The target is a DUF6841 domain-containing protein from Chloroflexota, possibly a single domain of it: MNRAQIQAFLERYGQALSTGDLPAIAASWAIPALVLSETGAMAVSTAIQVESFFSQAVTWYHEQGIVATQPQLEQVTPLGERLAAVDVHWASLDKSGVEQASERAHYILHQGDDGQPRIQVALTRTA

The starting binder is a nanobody: QVQLQESGGGLVQAGGSLRLSCAASGSIRFINGMGWYRQAPGKEREFVAGIFYTNKKLYADSVKGRFTISRDNAKNTVYLQMNSLKPEDTAVYYCAVIALIDDDDDDDDGKFYKYWGQGTQVTVSS

Co-folded model of the target and the binder:
Amino acid sequence: MNRAQIQAFLERYGQALSTGDLPAIAASWAIPALVLSETGAMAVSTAIQVESFFSQAVTWYHEQGIVATQPQLEQVTPLGERLAAVDVHWASLDKSGVEQASERAHYILHQGDDGQPRIQVALTRTA
Amino acid sequence: QVQLQESGGGLVQAGGSLRLSCAASGSIRFINGMGWYRQAPGKEREFVAGIFYTNKKLYADSVKGRFTISRDNAKNTVYLQMNSLKPEDTAVYYCAVIALIDDDDDDDDGKFYKYWGQGTQVTVSS
Repeated sequence: MNRAQIQAFLERYGQALSTGDLPAIAASWAIPALVLSETGAMAVSTAIQVESFFSQAVTWYHEQGIVATQPQLEQVTPLGERLAAVDVHWASLDKSGVEQASERAHYILHQGDDGQPRIQVALTRTA
Repeated sequence: QVQLQESGGGLVQAGGSLRLSCAASGSIRFINGMGWYRQAPGKEREFVAGIFYTNKKLYADSVKGRFTISRDNAKNTVYLQMNSLKPEDTAVYYCAVIALIDDDDDDDDGKFYKYWGQGTQVTVSS
């Protein structure tokens, strides 16, 4: 799994987030997956769990106006042929292109037998 | 079940400040996000501010720069610091929480739901 494949995955995932395409968002996650933070862990066991998790986020973005969610890939650490640790800066833009919010995300991506990278672990830092 | 208790509303003169609090209690396994909405008389409920479990914060354009959202994860509590208040900010403010609860319906596990508070009145006089 190379940087170009990771960049393409993040752009597709960002597009799905921006348009609220819940099935495409769920398809971007490996099942089972794990969400980790300093305050706890949540197992991701079904596509429906992913869809419900993101449906409210899509609503909040929509209520702010139509915004783009764009990835800036900052670091790729290869962990093998099918595994990589990635650091991403996500910019949430309004329709005038002004950044309204940002966050830094850390993923372990796994490339499946179909050649597609998916989120296997999402690691977040909390304030 | 999730219970949301808002507090901190009241009457304040224009230019003043208020701090709203909302504590979430109940059989909560994971909170995806917490936020605030408001509804002025004769108007539809509108989004004010939200904070995700990732600490990502979103604000409506009308409050950006004046309001600050924050949370205390140990208390499952979200706060809204409202500065430079205007008469247009007069509304009932509602807490919203998106959460996964600890439910015995284990066959449909993993769904997140949105929960609402009962609201707290904020009145800004000129």

The target site combines a helical face, including Phe53, Trp60 and Tyr61, with strands carrying Met42, Glu103 and Thr124. Numbering is sequential along each chain, without antibody conventions, and residues are the binder's unless marked as the target's. All structures and binding changes here are computed, not measured. Each variant is built on and compared with the current lead, initially the starting nanobody.

Q: Asn32 and Phe112 contact target Phe53, Lys56 hydrogen-bonds to target Tyr61 and Ser92, and Asp109 grazes target Thr46. How does Asn32Asp/Lys56Leu/Asp109Asn/Phe112Leu compare with the lead?

A: It is predicted to bind more weakly. Hydrogen bonds disappear at 32, 56 and 112, a plausible shared cause.

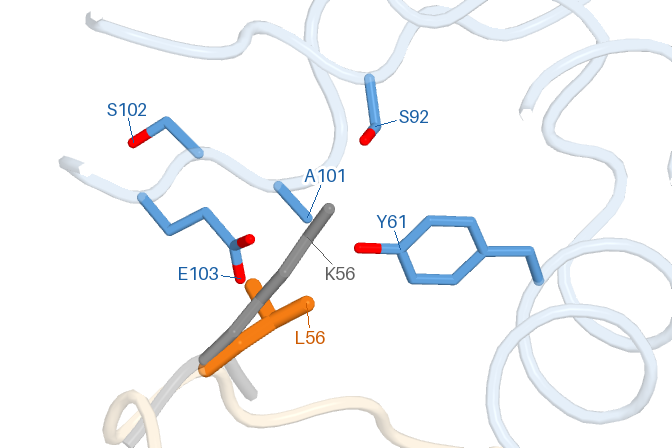
Lys56Leu beside target Tyr61, Ser92 and Glu103, with the old side chain gray, the new orange and the target blue. Only one of the repeated predictions is pictured each time, with dashes for its possible hydrogen bonds; some don't hold up in repeat predictions, and the text doesn't count them.

Q: Gly33 in CDR1 brushes target Trp60, and Lys111 in CDR3 rests against target Ile48. Up, down or flat for Gly33Lys/Lys111Pro?

A: Sharply down, the model predicts, with no reliable bound arrangement. Burying a charge or constraining CDR3 could be responsible.

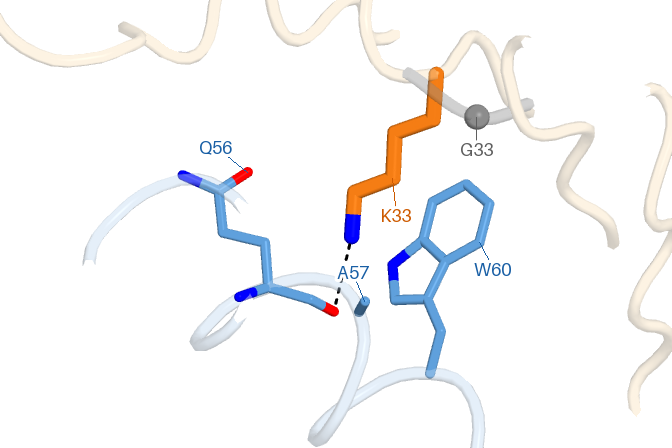
Gly33Lys with target Gln56, Ala57 and Trp60.

Q: In CDR2, Gly50, Phe52 and Leu58 border target Trp60, and Tyr59's backbone bonds to target Gln64. Should I expect Gly50Leu/Phe52Leu/Leu58Asp/Tyr59Phe to boost binding?

A: No, expect a steep decline. The binder cannot be confidently placed, perhaps from crowding at 50 or a charge against aromatic rings at 58.

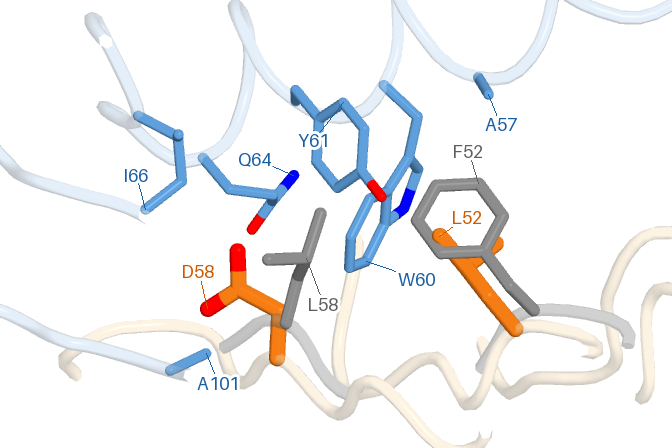
Leu58Asp and Phe52Leu near target Trp60 and Tyr61.

Q: Asn55 in CDR2 makes no lasting contact. How does Asn55Phe compare?

A: Predicted binding is about the same, so the lead stays. The ring reaches target Thr126, apparently too peripheral a contact to matter.

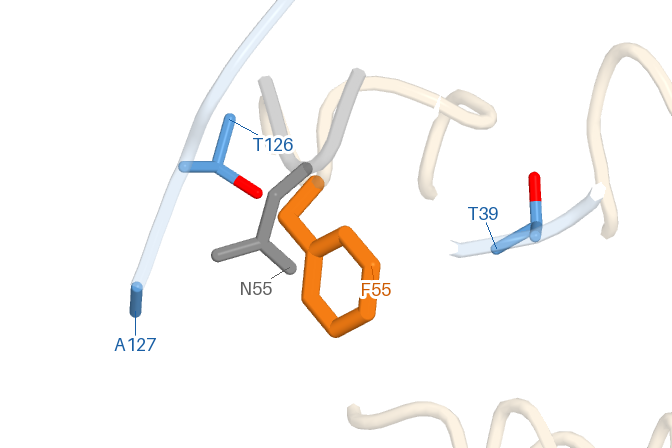
Asn55Phe near target Thr39, Thr126 and Ala127.

Q: Phe30 in CDR1 lies against target Met42 and Phe53. Up, down or flat for Phe30Lys?

A: Down, by prediction. Lysine only skims target Ala41 and Met42, and Phe112 also loses target Met42. This nonpolar patch probably prefers a ring to a charge.

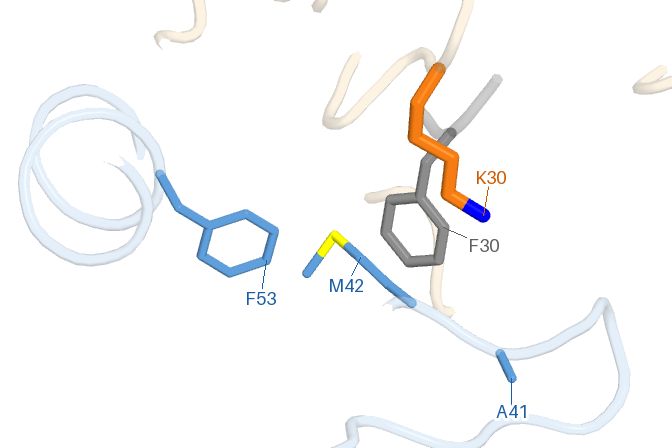
Phe30Lys with target Ala41, Met42 and Phe53.

Q: Gly33 offers target Trp60 no side chain. Should I expect Gly33Ile to boost binding?

A: Yes, a boost is predicted, and this becomes the lead. Isoleucine settles against target Phe53, Ala57 and Trp60. Filling that hydrophobic gap seems to outweigh Asn32's lost hydrogen bond.

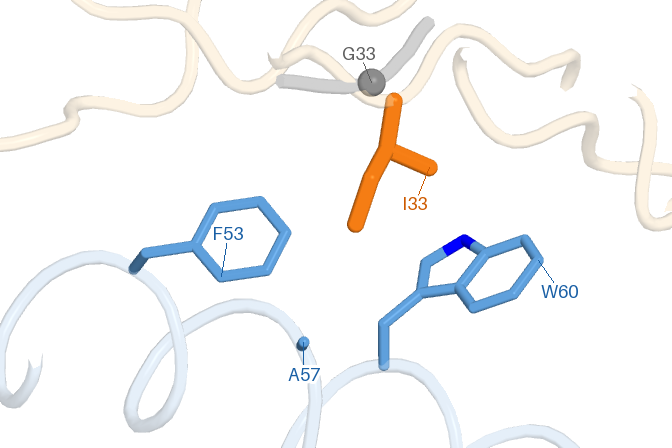
Gly33Ile with target Phe53, Ala57 and Trp60.

Q: Phe30 and Phe112 flank target Met42, Gly50 grazes target Trp60, and Asn55 now meets target Ala127. How does Phe30Leu/Gly50Ile/Asn55Met/Phe112Ser compare?

A: Predicted binding is far weaker, with no dependable complex. Removing both rings while adding bulk at 50 may spoil the fit.

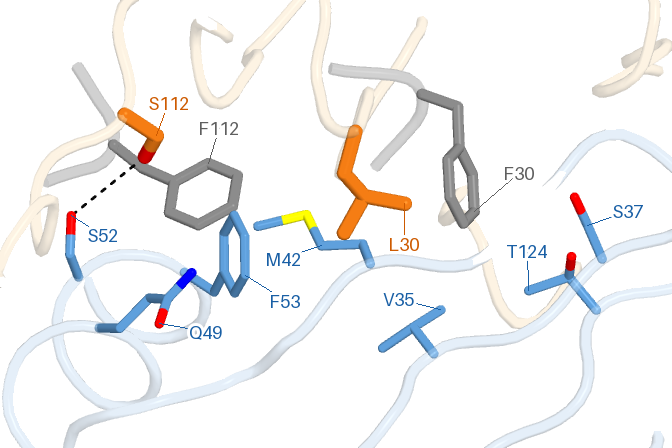
Phe30Leu and Phe112Ser near target Val35, Met42 and Phe53.

Q: Leu58 covers target Trp60 and Tyr61, Phe112 covers target Met42 and Phe53, and Gly110 and Tyr113 skim the helical face. Up, down or flat for Leu58Asn/Gly110Ser/Phe112His/Tyr113His?

A: Far down in the model, which finds no convincing placement. Making 58 and 112 more polar likely undermines their hydrophobic contacts.

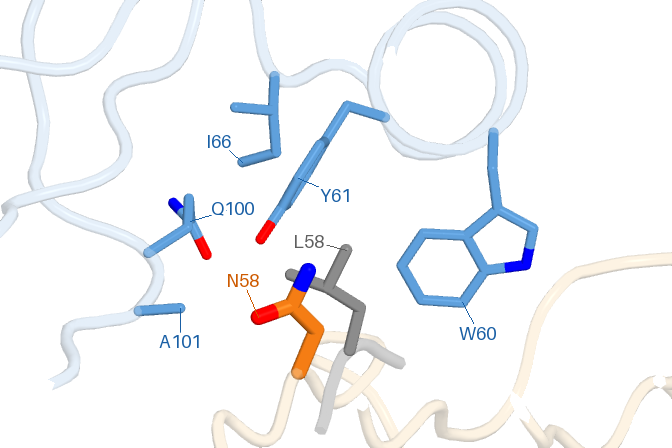
Leu58Asn with target Trp60, Tyr61 and Ile66.

Q: Asn32 now lacks a steady partner, while Phe52 contacts target Ala57, Trp60 and Tyr61. Should I expect Asn32Leu/Phe52Ser to boost binding?

A: Yes, the model favors it, and both swaps carry forward. Leu32 reaches target Phe53, Gln56 and Ala57, Ser52 only brushes target Trp60, and Lys56 gains a salt bridge to target Glu103. The smaller serine may let neighbors settle, though neither swap is tested alone.

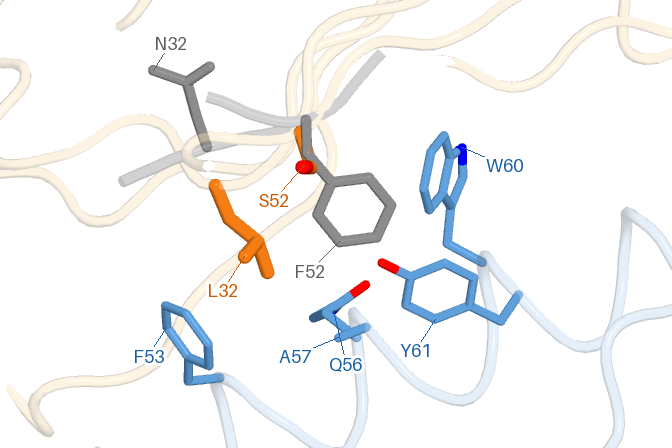
Phe52Ser and Asn32Leu near target Phe53, Ala57 and Trp60.

Q: Phe30 and Tyr53 contact target Phe53, while Gly50 and Ile51 graze target Trp60. How does Phe30Lys/Gly50Glu/Ile51Leu/Tyr53His compare?

A: It is predicted to bind much more weakly, and its position is uncertain. Phe30Lys is already unfavorable alone, and glutamate at 50 may add a buried charge.

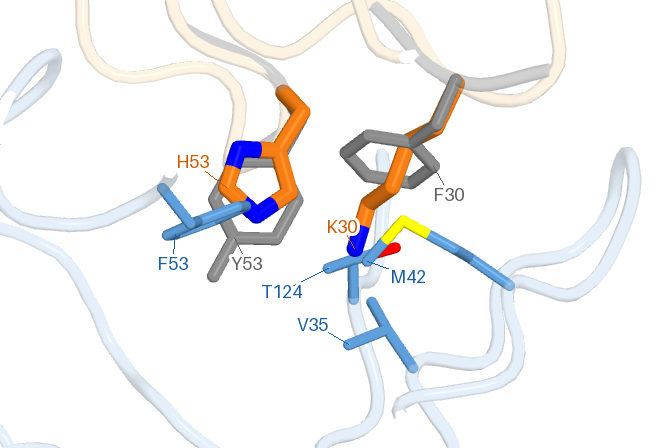
Tyr53His and Phe30Lys, overlaid on the earlier design's pose, near target Val35, Met42 and Phe53.

Q: Asn55 brushes target Thr126. In CDR3, Leu100 meets target Met42, Lys111 meets target Ile48 and Ser52, and Lys114 has no steady partner. Up, down or flat for Asn55Gly/Leu100Met/Lys111Leu/Lys114Arg?

A: Up, by prediction, and all four swaps join the lead. Arg114 forms a salt bridge with target Glu63, while the others keep their predecessors' partners. The charge pair and a greasier neighbor for target Ile48 could both contribute.

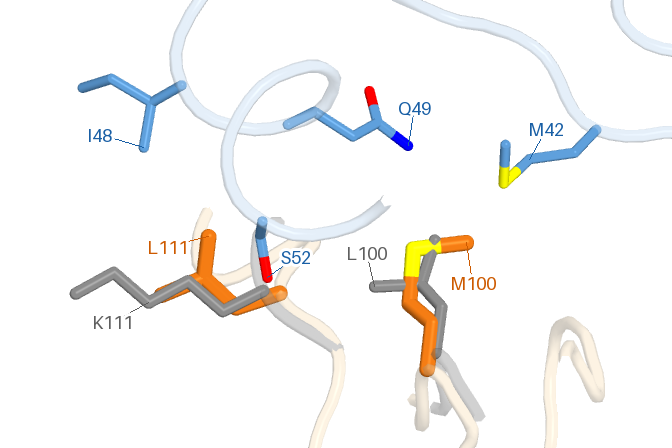
Lys111Leu and Leu100Met near target Met42, Ile48 and Ser52.

Q: Ile33 leans on target Trp60. Should I expect Ile33Pro to boost binding?

A: No, expect a large decline. Proline still touches the tryptophan, but Phe30 and Tyr53 lose contacts with the target's strands. Its constrained backbone, lacking an amide hydrogen, may distort the binding surface.

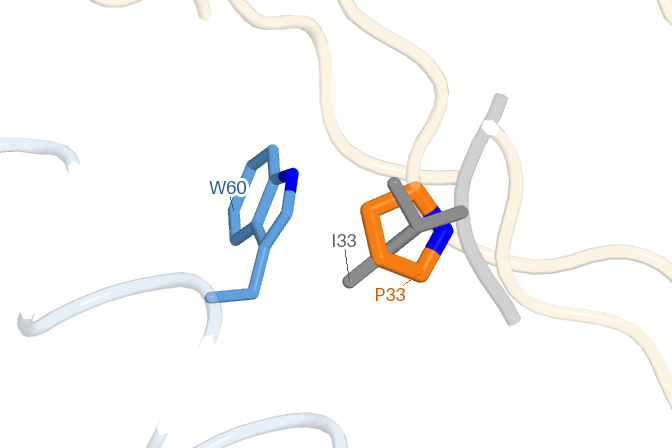
Ile33Pro against target Trp60.

Q: Ile33 contacts target Trp60, Thr54 hydrogen-bonds to target Glu103, Tyr113 skims target Gln56, and Arg114 pairs with target Glu63. How does Ile33Asn/Thr54Glu/Tyr113Arg/Arg114Gln compare?

A: Modelled binding is far weaker. Glu54 sits near the like-charged target Glu103, the salt bridge at 114 vanishes, and Asn33 puts an amide against target Trp60. Each plausibly costs something.

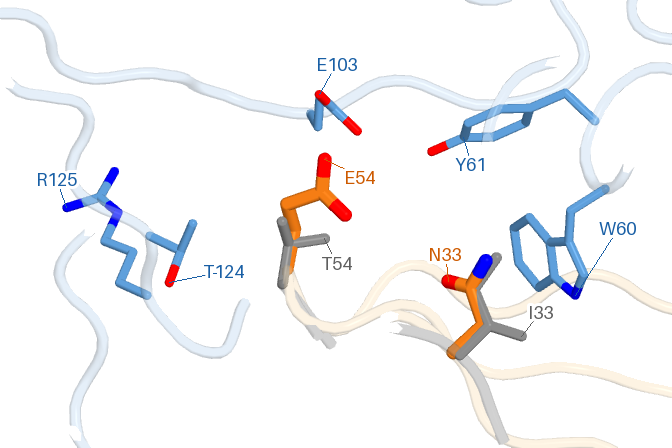
Thr54Glu and Ile33Asn near target Trp60, Glu103 and Thr124.

Q: Phe30 now rests on target Ala41 and Met42. Up, down or flat for Phe30Asn?

A: The prediction is down. Asparagine retains only target Met42. As with lysine, a polar side chain seems a poor cover for this patch.

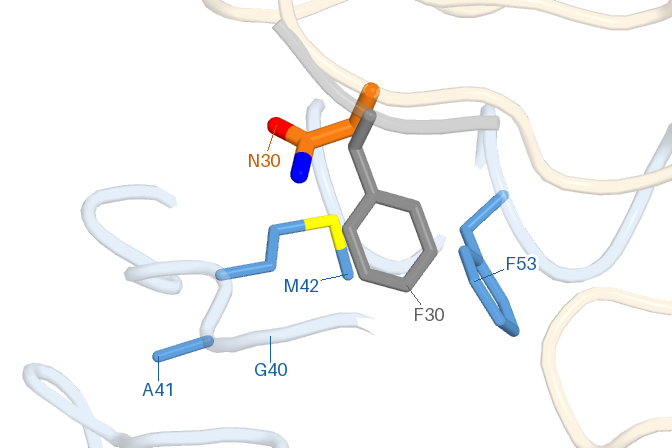
Phe30Asn with target Ala41, Met42 and Phe53.

Q: Thr54 bonds to target Glu103, Leu58 contacts target Trp60, Tyr61, Gln64 and Ile66, and Gly55 and Gly110 graze target Thr126 and Gln49, respectively. Should I expect Thr54Gly/Gly55Thr/Leu58Gln/Gly110Leu to boost binding?

A: No, a steep drop is predicted. Gly54 gives up the hydrogen bond, and Gln58 loses target Tyr61 and Ile66. Thr55's firmer contact and Leu110's backbone bond to target Gln49 apparently cannot compensate.

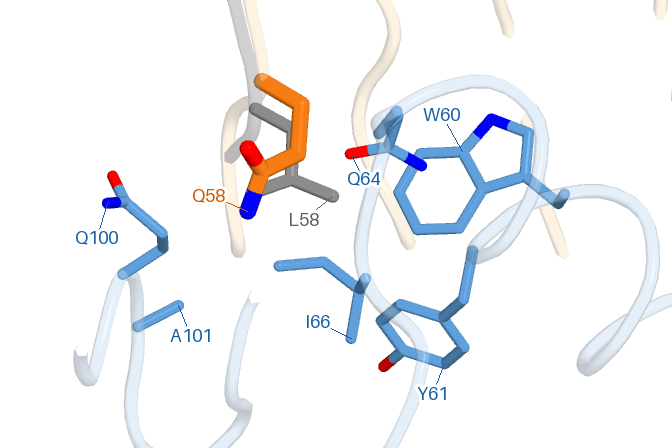
Leu58Gln with target Trp60, Tyr61, Gln64 and Ile66.

Q: Ile33 and Ile51 border target Trp60, Ile98 meets target Gln56, and Phe112 spans target Met42, Ser52 and Phe53. How does Ile33Val/Ile51Phe/Ile98Thr/Phe112Leu compare?

A: It is predicted to bind less tightly. The first three keep their partners, but Leu112 loses target Met42 and a backbone bond to target Gln56, while Tyr53's packing slips away. Smaller side chains may fill the interface less well.

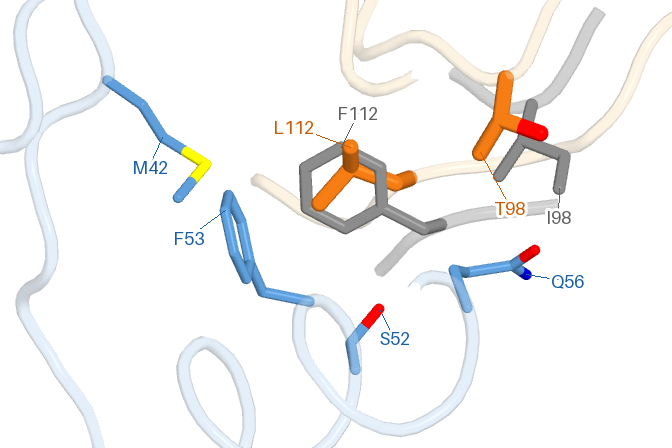
Phe112Leu and Ile98Thr near target Met42, Phe53 and Gln56.

Q: Leu32 and Tyr53 contact target Phe53, Thr54 bonds to target Glu103, and Gly55 brushes target Thr126. Up, down or flat for Leu32Pro/Tyr53Ser/Thr54Ile/Gly55Pro?

A: Strongly down, the model says. Ser53 and Pro55 make no lasting contact, and Ile54 has no hydroxyl for the glutamate. These losses likely loosen CDR2, and the prolines may add strain.

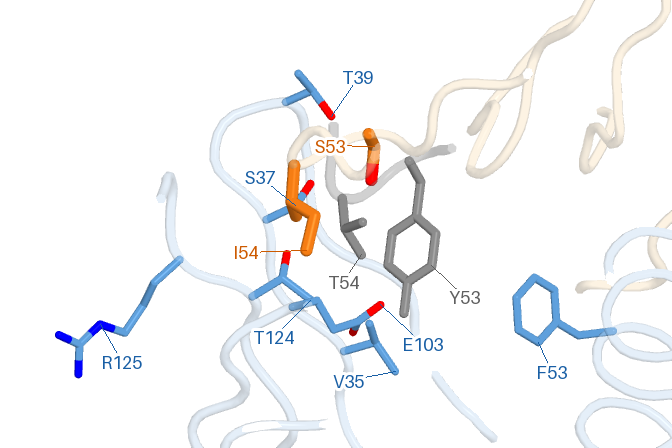
Thr54Ile and Tyr53Ser near target Val35, Phe53 and Glu103.

Q: Gly55 grazes target Thr126, Lys56 pairs with target Glu103, Leu58 covers target Trp60, and Phe112 covers target Phe53. Should I expect Gly55Phe/Lys56Gln/Leu58Arg/Phe112Gln to boost binding?

A: No, expect a major decline, with no trustworthy bound structure. Removing a salt bridge and making hydrophobic positions polar probably act together.

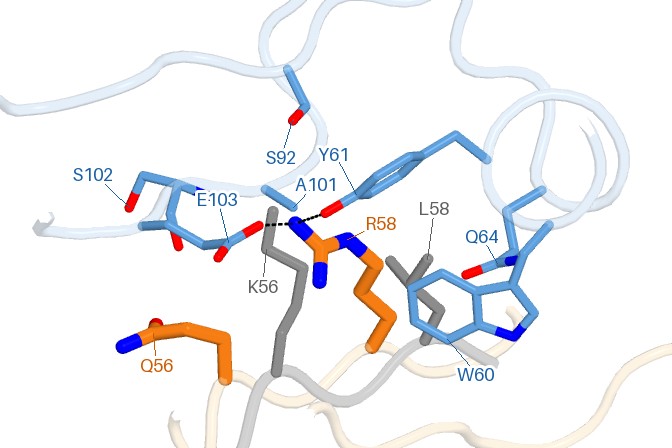
Leu58Arg and Lys56Gln near target Trp60, Tyr61 and Glu103.

The best design carries Asn32Leu/Gly33Ile/Phe52Ser/Asn55Gly/Leu100Met/Lys111Leu/Lys114Arg. Its interface is confidently modelled, and it is predicted to bind far better than the start: QVQLQESGGGLVQAGGSLRLSCAASGSIRFILIMGWYRQAPGKEREFVAGISYTGKKLYADSVKGRFTISRDNAKNTVYLQMNSLKPEDTAVYYCAVIAMIDDDDDDDDGLFYRYWGQGTQVTVSS

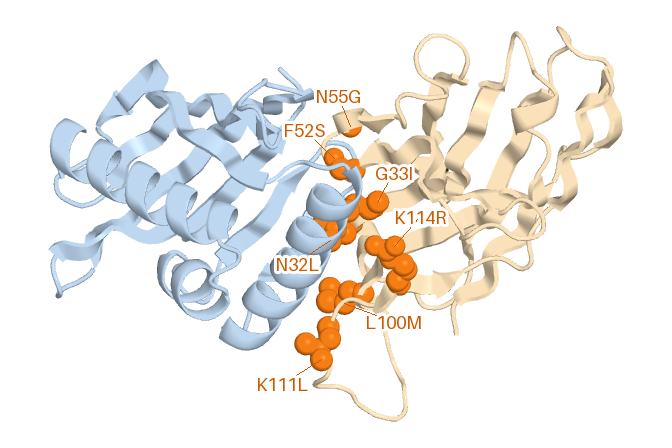
The final complex, target pale blue and binder pale orange, with side chains differing from the start as orange spheres.

The predictions favor hydrophobic cover for target Met42, Phe53 and Trp60. Single swaps give the clearest evidence, supporting isoleucine at 33 and phenylalanine at 30. Combined swaps suggest leucine at 32, 58 and 111, tyrosine at 53 and phenylalanine at 112, while serine suffices at 52.

Around that core, the predictions favor partners for the target's glutamates: a hydroxyl at 54 and lysine at 56 for target Glu103, and arginine at 114 for target Glu63. Position 55 appears permissive.

They disfavor proline at 33 and polar replacements at 30. Less certainly, since these changes never come alone, they argue against enlarging Gly50, putting polar residues at 58 or 112, and placing an acid at 54.